Sequence variants of a nanobody directed at a metal-binding protein

The site on this target, a metal-binding protein, poses a mixed chemical problem. Its largely helical surface sets nonpolar side chains beside charged ones, so a binder must cover the former without stripping the latter of water and leaving them unpaired. Every structure and binding outcome described here is computed rather than measured.

Target sequence: MGERTEILVCIKCKRGTDVTDDGERPGQRLFDELQARGLPEGLDLRAVECLQNCDSGCSVALRGGGDKWTYLYGNLHEASHLDTLIEGAALYHETSDGLIPWRTRPEHFKRNCIARIPPLEDNNG

Starting nanobody (VHH) sequence: EVQLLESGGGEVQPGGSLRLSCAASGFLFGYFSMSWYRQAPGKQREWVSVIKLSGSTEYAESVKGRFTISRDNAKNTLYLQMSSLRAEDTAVYYCVRTLSTEYYRSYEGYGYWGQGTLVTVKP

Numbering is sequential along each chain and follows no antibody scheme. Target residues are labelled as such, and all others are the nanobody's. Each step mutates the incumbent, the best design so far, and is compared with it.

Step 1. L28G and Y110A remove side chains that rest on target P40 and R103, respectively, while T98Q alters a residue without a steady partner. The set is predicted to diminish binding, and the starting design remains the incumbent. No reliable binding geometry emerges, perhaps because CDR1 and CDR3 lose packing together.

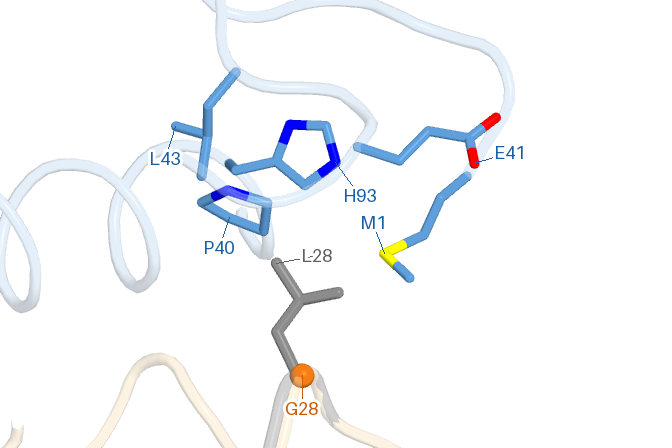
L28G overlaid on the incumbent's pose near target P40 and L43, with the old side chain gray, the new residue orange and the target blue. Each close-up shows one of several predicted models, with close polar atoms joined by dashes; only those that persist from model to model count as bonds in the text.

Step 2. S33G, S54V and Y107E are combined. S33 hydrogen-bonds to target E87 through backbone and side chain, S54 grazes target R37 and D83, and Y107 has no stable contact. The variant is predicted to boost binding and becomes the incumbent. G33 keeps the backbone bond, while V54 and E107 gain no contacts. L99 shifts from target T104 to target E87 and P106, S100 meets target D83, and Y103 leaves target E107. Glycine may give CDR3 room to settle, although its effect is not isolated.

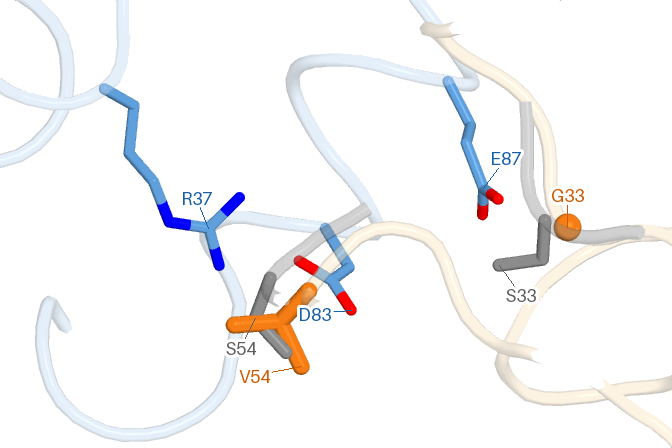
S33G and S54V with target R37, D83 and E87.

Step 3. F32I replaces a ring lying against target A90 and L91, and G33N enlarges the residue whose backbone bonds to target E87. Together they are expected to hurt binding badly and are dropped. The complex cannot be modelled with confidence. Isoleucine may cover the helix poorly, or asparagine may crowd it.

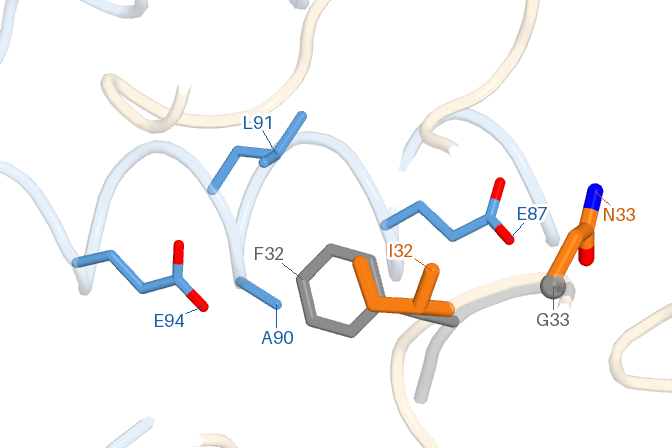
F32I and G33N on the incumbent's pose, beside target E87, A90 and L91.

Step 4. F32N and G33P alter the same contacts, and L99I changes the residue touching target E87 and P106. This combination is predicted to be strongly deleterious, so the incumbent stands. New contacts are uncertain, but asparagine is a polar substitute for a nonpolar ring, and proline lacks the backbone NH that probably serves target E87.

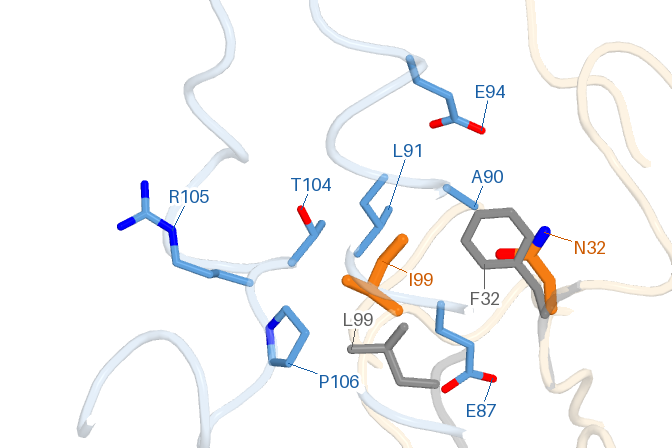
F32N and L99I on the incumbent's pose, near target E87, L91 and P106.

Step 5. Y31R replaces a tyrosine nestled against target L39, P40 and I86, while G33F adds a ring beside target E87. Binding is predicted to diminish sharply, and neither mutation is kept. With no dependable pose, charge on a nonpolar patch and crowding at position 33 are both plausible causes.

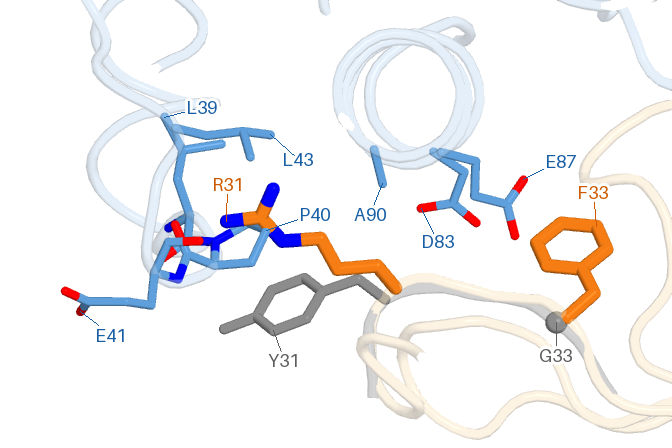
Y31R and G33F on the incumbent's pose, with target L39, P40 and E87.

Step 6. V54S restores serine at the fringe of target R37 and D83, and T101K lengthens a CDR3 residue that brushes target T84. The pair is predicted to be beneficial and is carried forward. Position 54 remains peripheral, whereas K101 hydrogen-bonds to the backbone of target S80. Lysine's reach may explain the gain, though serine could also contribute.

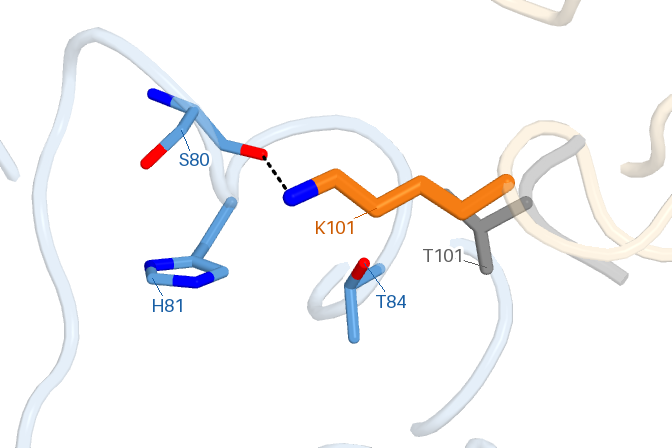
T101K with target S80, H81 and T84.

Step 7. L99A and Y110A truncate CDR3 side chains. L99 lies against target E87 and P106, while Y110 in this incumbent touches target T104 and hydrogen-bonds to target E107 and K110. The mutations are expected to hurt greatly and are discarded. The nanobody's placement becomes uncertain, possibly because alanine cannot span either gap.

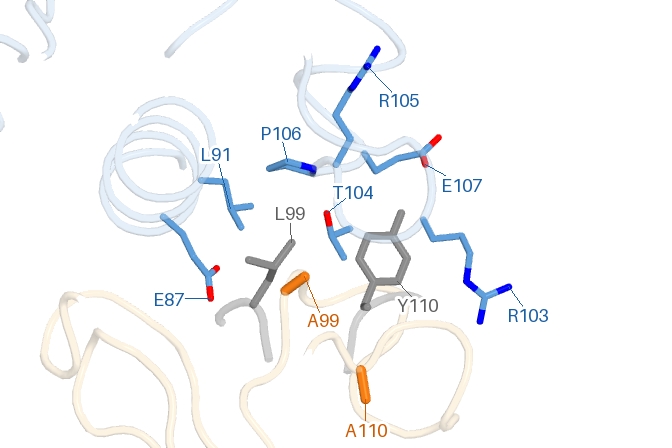
L99A and Y110A with target E87, T104, P106 and E107.

Step 8. L28F, S100R and Y110F come next. L28 contacts target P40 and A90, S100 touches target D83 and hydrogen-bonds to target E87, and Y110 bonds to target E107 and K110. Predicted to diminish binding severely, the set is not adopted. No trustworthy geometry results, but arginine may be too large to take over serine's close polar role.

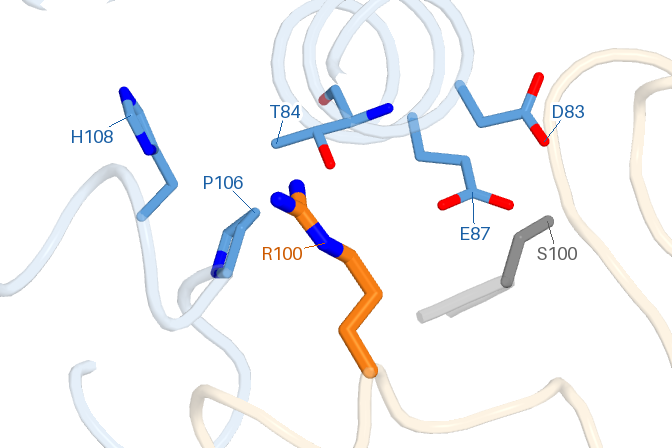
S100R on the incumbent's pose, near target D83, T84 and E87.

Step 9. Y31F removes a hydroxyl near target L39, P40 and I86, R97Y replaces the salt-bridge partner of target E94, and G109T enlarges a residue skimming target R103 and T104. The effect is predicted to be highly deleterious, leaving the incumbent unchanged. The binding mode is unresolved, and loss of the charge pair is one likely contributor.

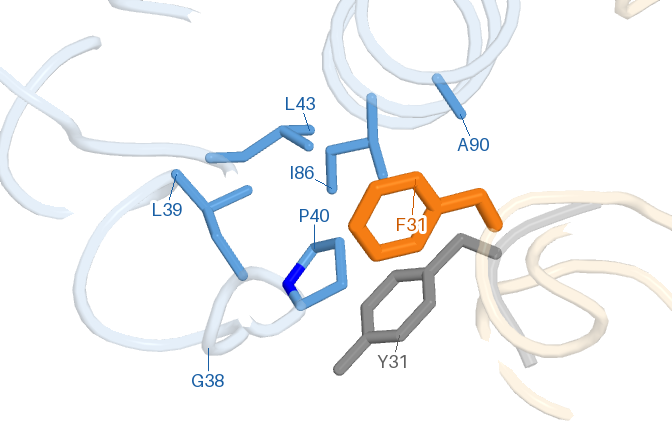
Y31F on the incumbent's pose, with target L39, P40 and I86.

Step 10. G33S returns serine beside target E87, S106D changes a residue with no lasting contact, and Y110A removes the side chain reaching target T104, E107 and K110. These mutations are expected to hurt considerably and are set aside. The variant has no convincing pose. Since the starting design accommodates S33, suspicion falls partly on Y110A, shared with steps 1 and 7.

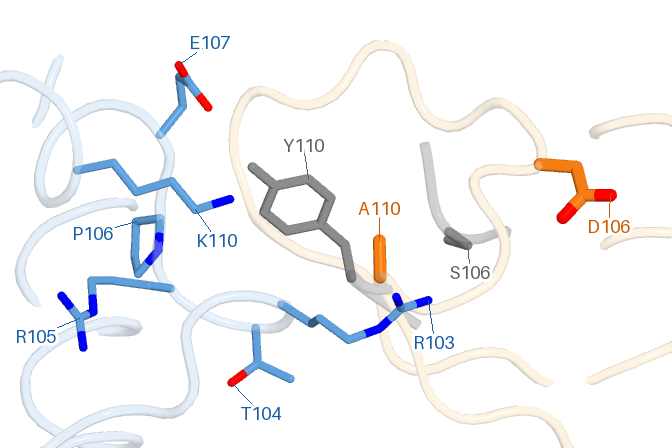
Y110A and S106D with target R103, T104, E107 and K110.

Step 11. K101S shortens the lysine bonded to target S80, and Y110A again removes the partner of target T104, E107 and K110. The pair is predicted to diminish binding markedly and is rejected. Its contacts cannot be assigned, although both replacements may be too short to reach the target.

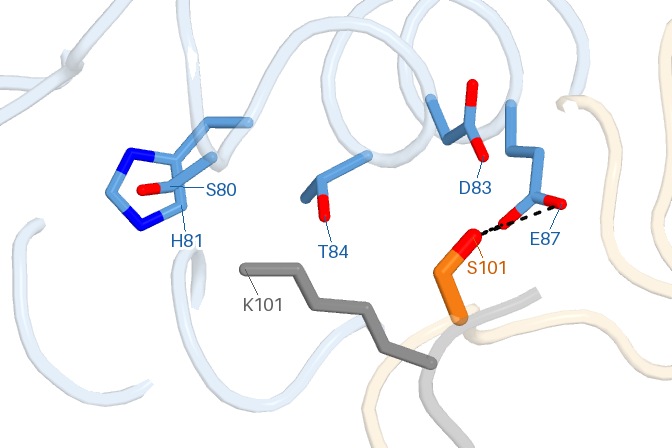
K101S with target S80, H81 and T84.

Step 12. Y31M replaces the ring on target L39, P40 and I86, and Y110F removes the hydroxyl from the tyrosine bonded to target E107 and K110. The mutations are expected to help, and the variant becomes the incumbent. M31 lies against target P40, L43 and I86, and L28 also reaches target L43, suggesting that flexible methionine fits this patch well. F110 only grazes target R103, so the tyrosine's hydrogen bonds appear dispensable here. The contacts show no reason for F110 itself to help.

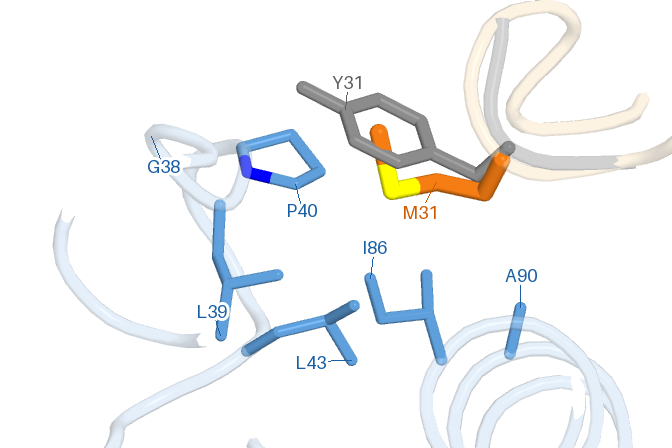
Y31M with target L39, P40, L43 and I86.

Step 13. R97K, L99G and K101E alter, respectively, the salt bridge to target E94, the packing against target E87 and P106, and the bond to target S80. They are predicted to be very deleterious, and none is retained. No pose is well supported. Glycine offers no side chain for packing, and glutamate may be repelled by target D83.

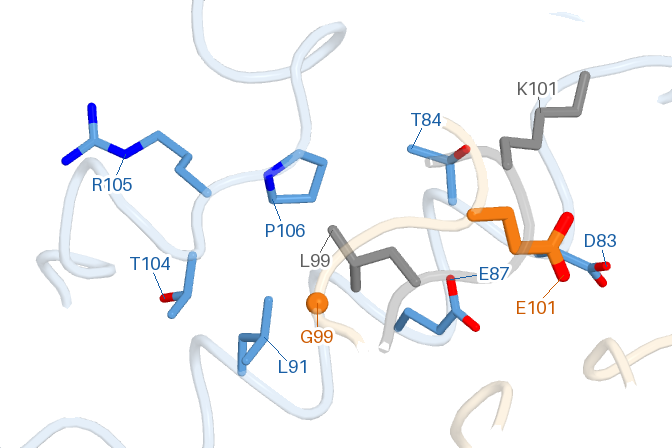
K101E and L99G on the incumbent's pose, near target D83, E87 and P106.

Step 14. F32Y adds a hydroxyl to the ring covering target E87, A90 and L91, while S54R enlarges a residue bordering target R37 and D83. Binding is predicted to diminish steeply, so the incumbent is kept. The geometry is uncertain, but the hydroxyl may fit poorly, or arginine may be repelled by target R37.

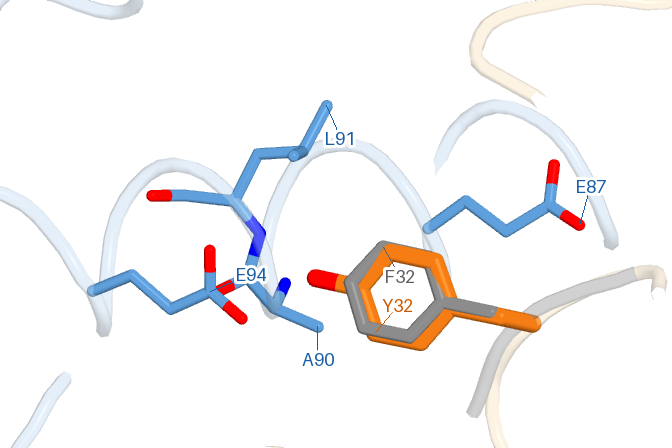
F32Y on the incumbent's pose, with target E87, A90 and L91.

Step 15. F27K changes a residue in marginal contact with target E94, and S100R replaces the serine engaging target D83 and E87. Expected to hurt substantially, the pair is not carried forward. As in step 8, no reliable complex results, which casts suspicion on S100R without isolating it.

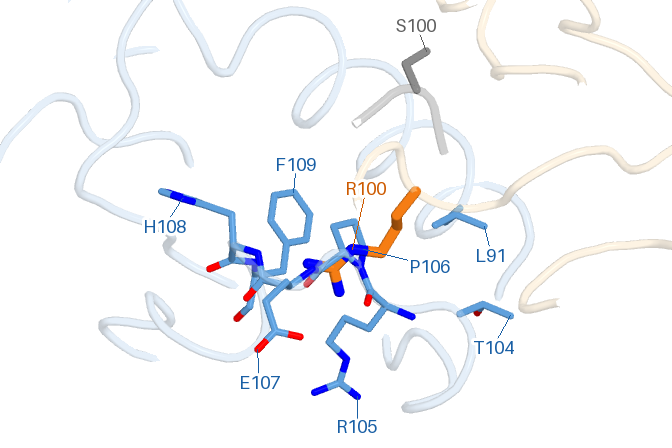
S100R on the incumbent's pose, with target P106, E107 and H108.

Step 16. T98R enlarges a residue that lightly touches target E87, and L99I moves the branch point of the side chain against target E87 and P106. The variant is predicted to be strongly deleterious and does not replace the incumbent. Its placement is unresolved. Arginine may distort CDR3, or position 99 may require leucine's shape, consistent with step 4.

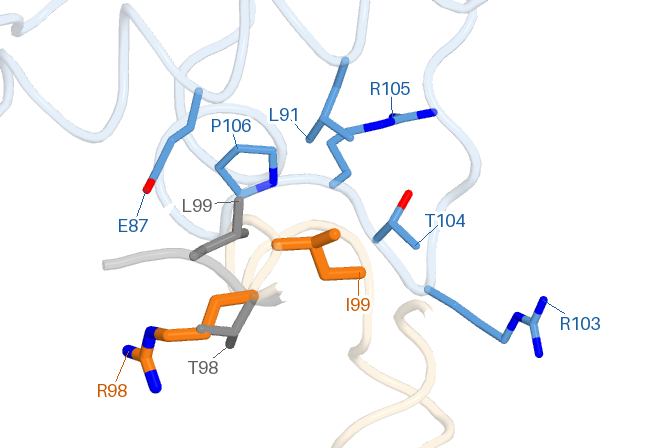
T98R and L99I on the incumbent's pose, near target E87, L91 and P106.

The best design is that of step 12, which carries Y31M, S33G, T101K, Y107E and Y110F. Its interface is modelled with confidence, and together these mutations are predicted to boost binding greatly over the start.

Final sequence: EVQLLESGGGEVQPGGSLRLSCAASGFLFGMFGMSWYRQAPGKQREWVSVIKLSGSTEYAESVKGRFTISRDNAKNTLYLQMSSLRAEDTAVYYCVRTLSKEYYRSEEGFGYWGQGTLVTVKP

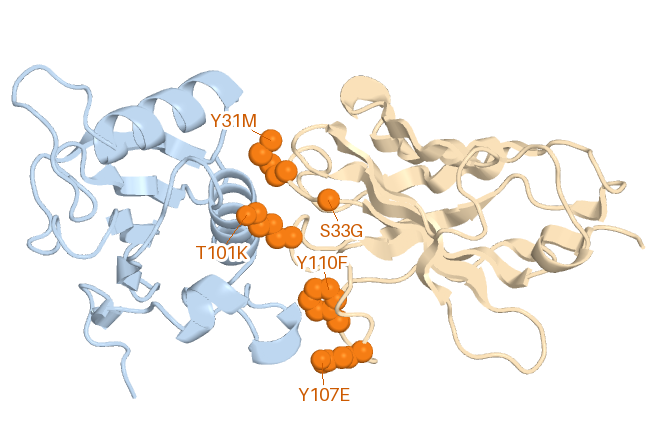
The final complex, with the target pale blue, the nanobody pale orange and side chains that differ from the start as orange spheres.

The predictions favor nonpolar CDR1 side chains on this target: L28 and M31 over the patch formed by target P40, L43 and I86, and F32 over target A90 and L91. Target E87 is the polar center, hydrogen-bonded by the small residues G33 and S100 and flanked by L53 and L99. Long basic side chains suit the edges, with R97 pairing with target E94 and K101 reaching the backbone of target S80. In addition, E102 bonds to the backbone of target E107, and R105 to that of target R103 and R105, although each lies near a like charge.

The predictions disfavor bulk or proline at position 33, arginine at 31 or 100, replacement of F32, R97 or L99, and alanine in place of an aromatic ring at 110. Because every step combines mutations, these preferences for individual positions remain inferences.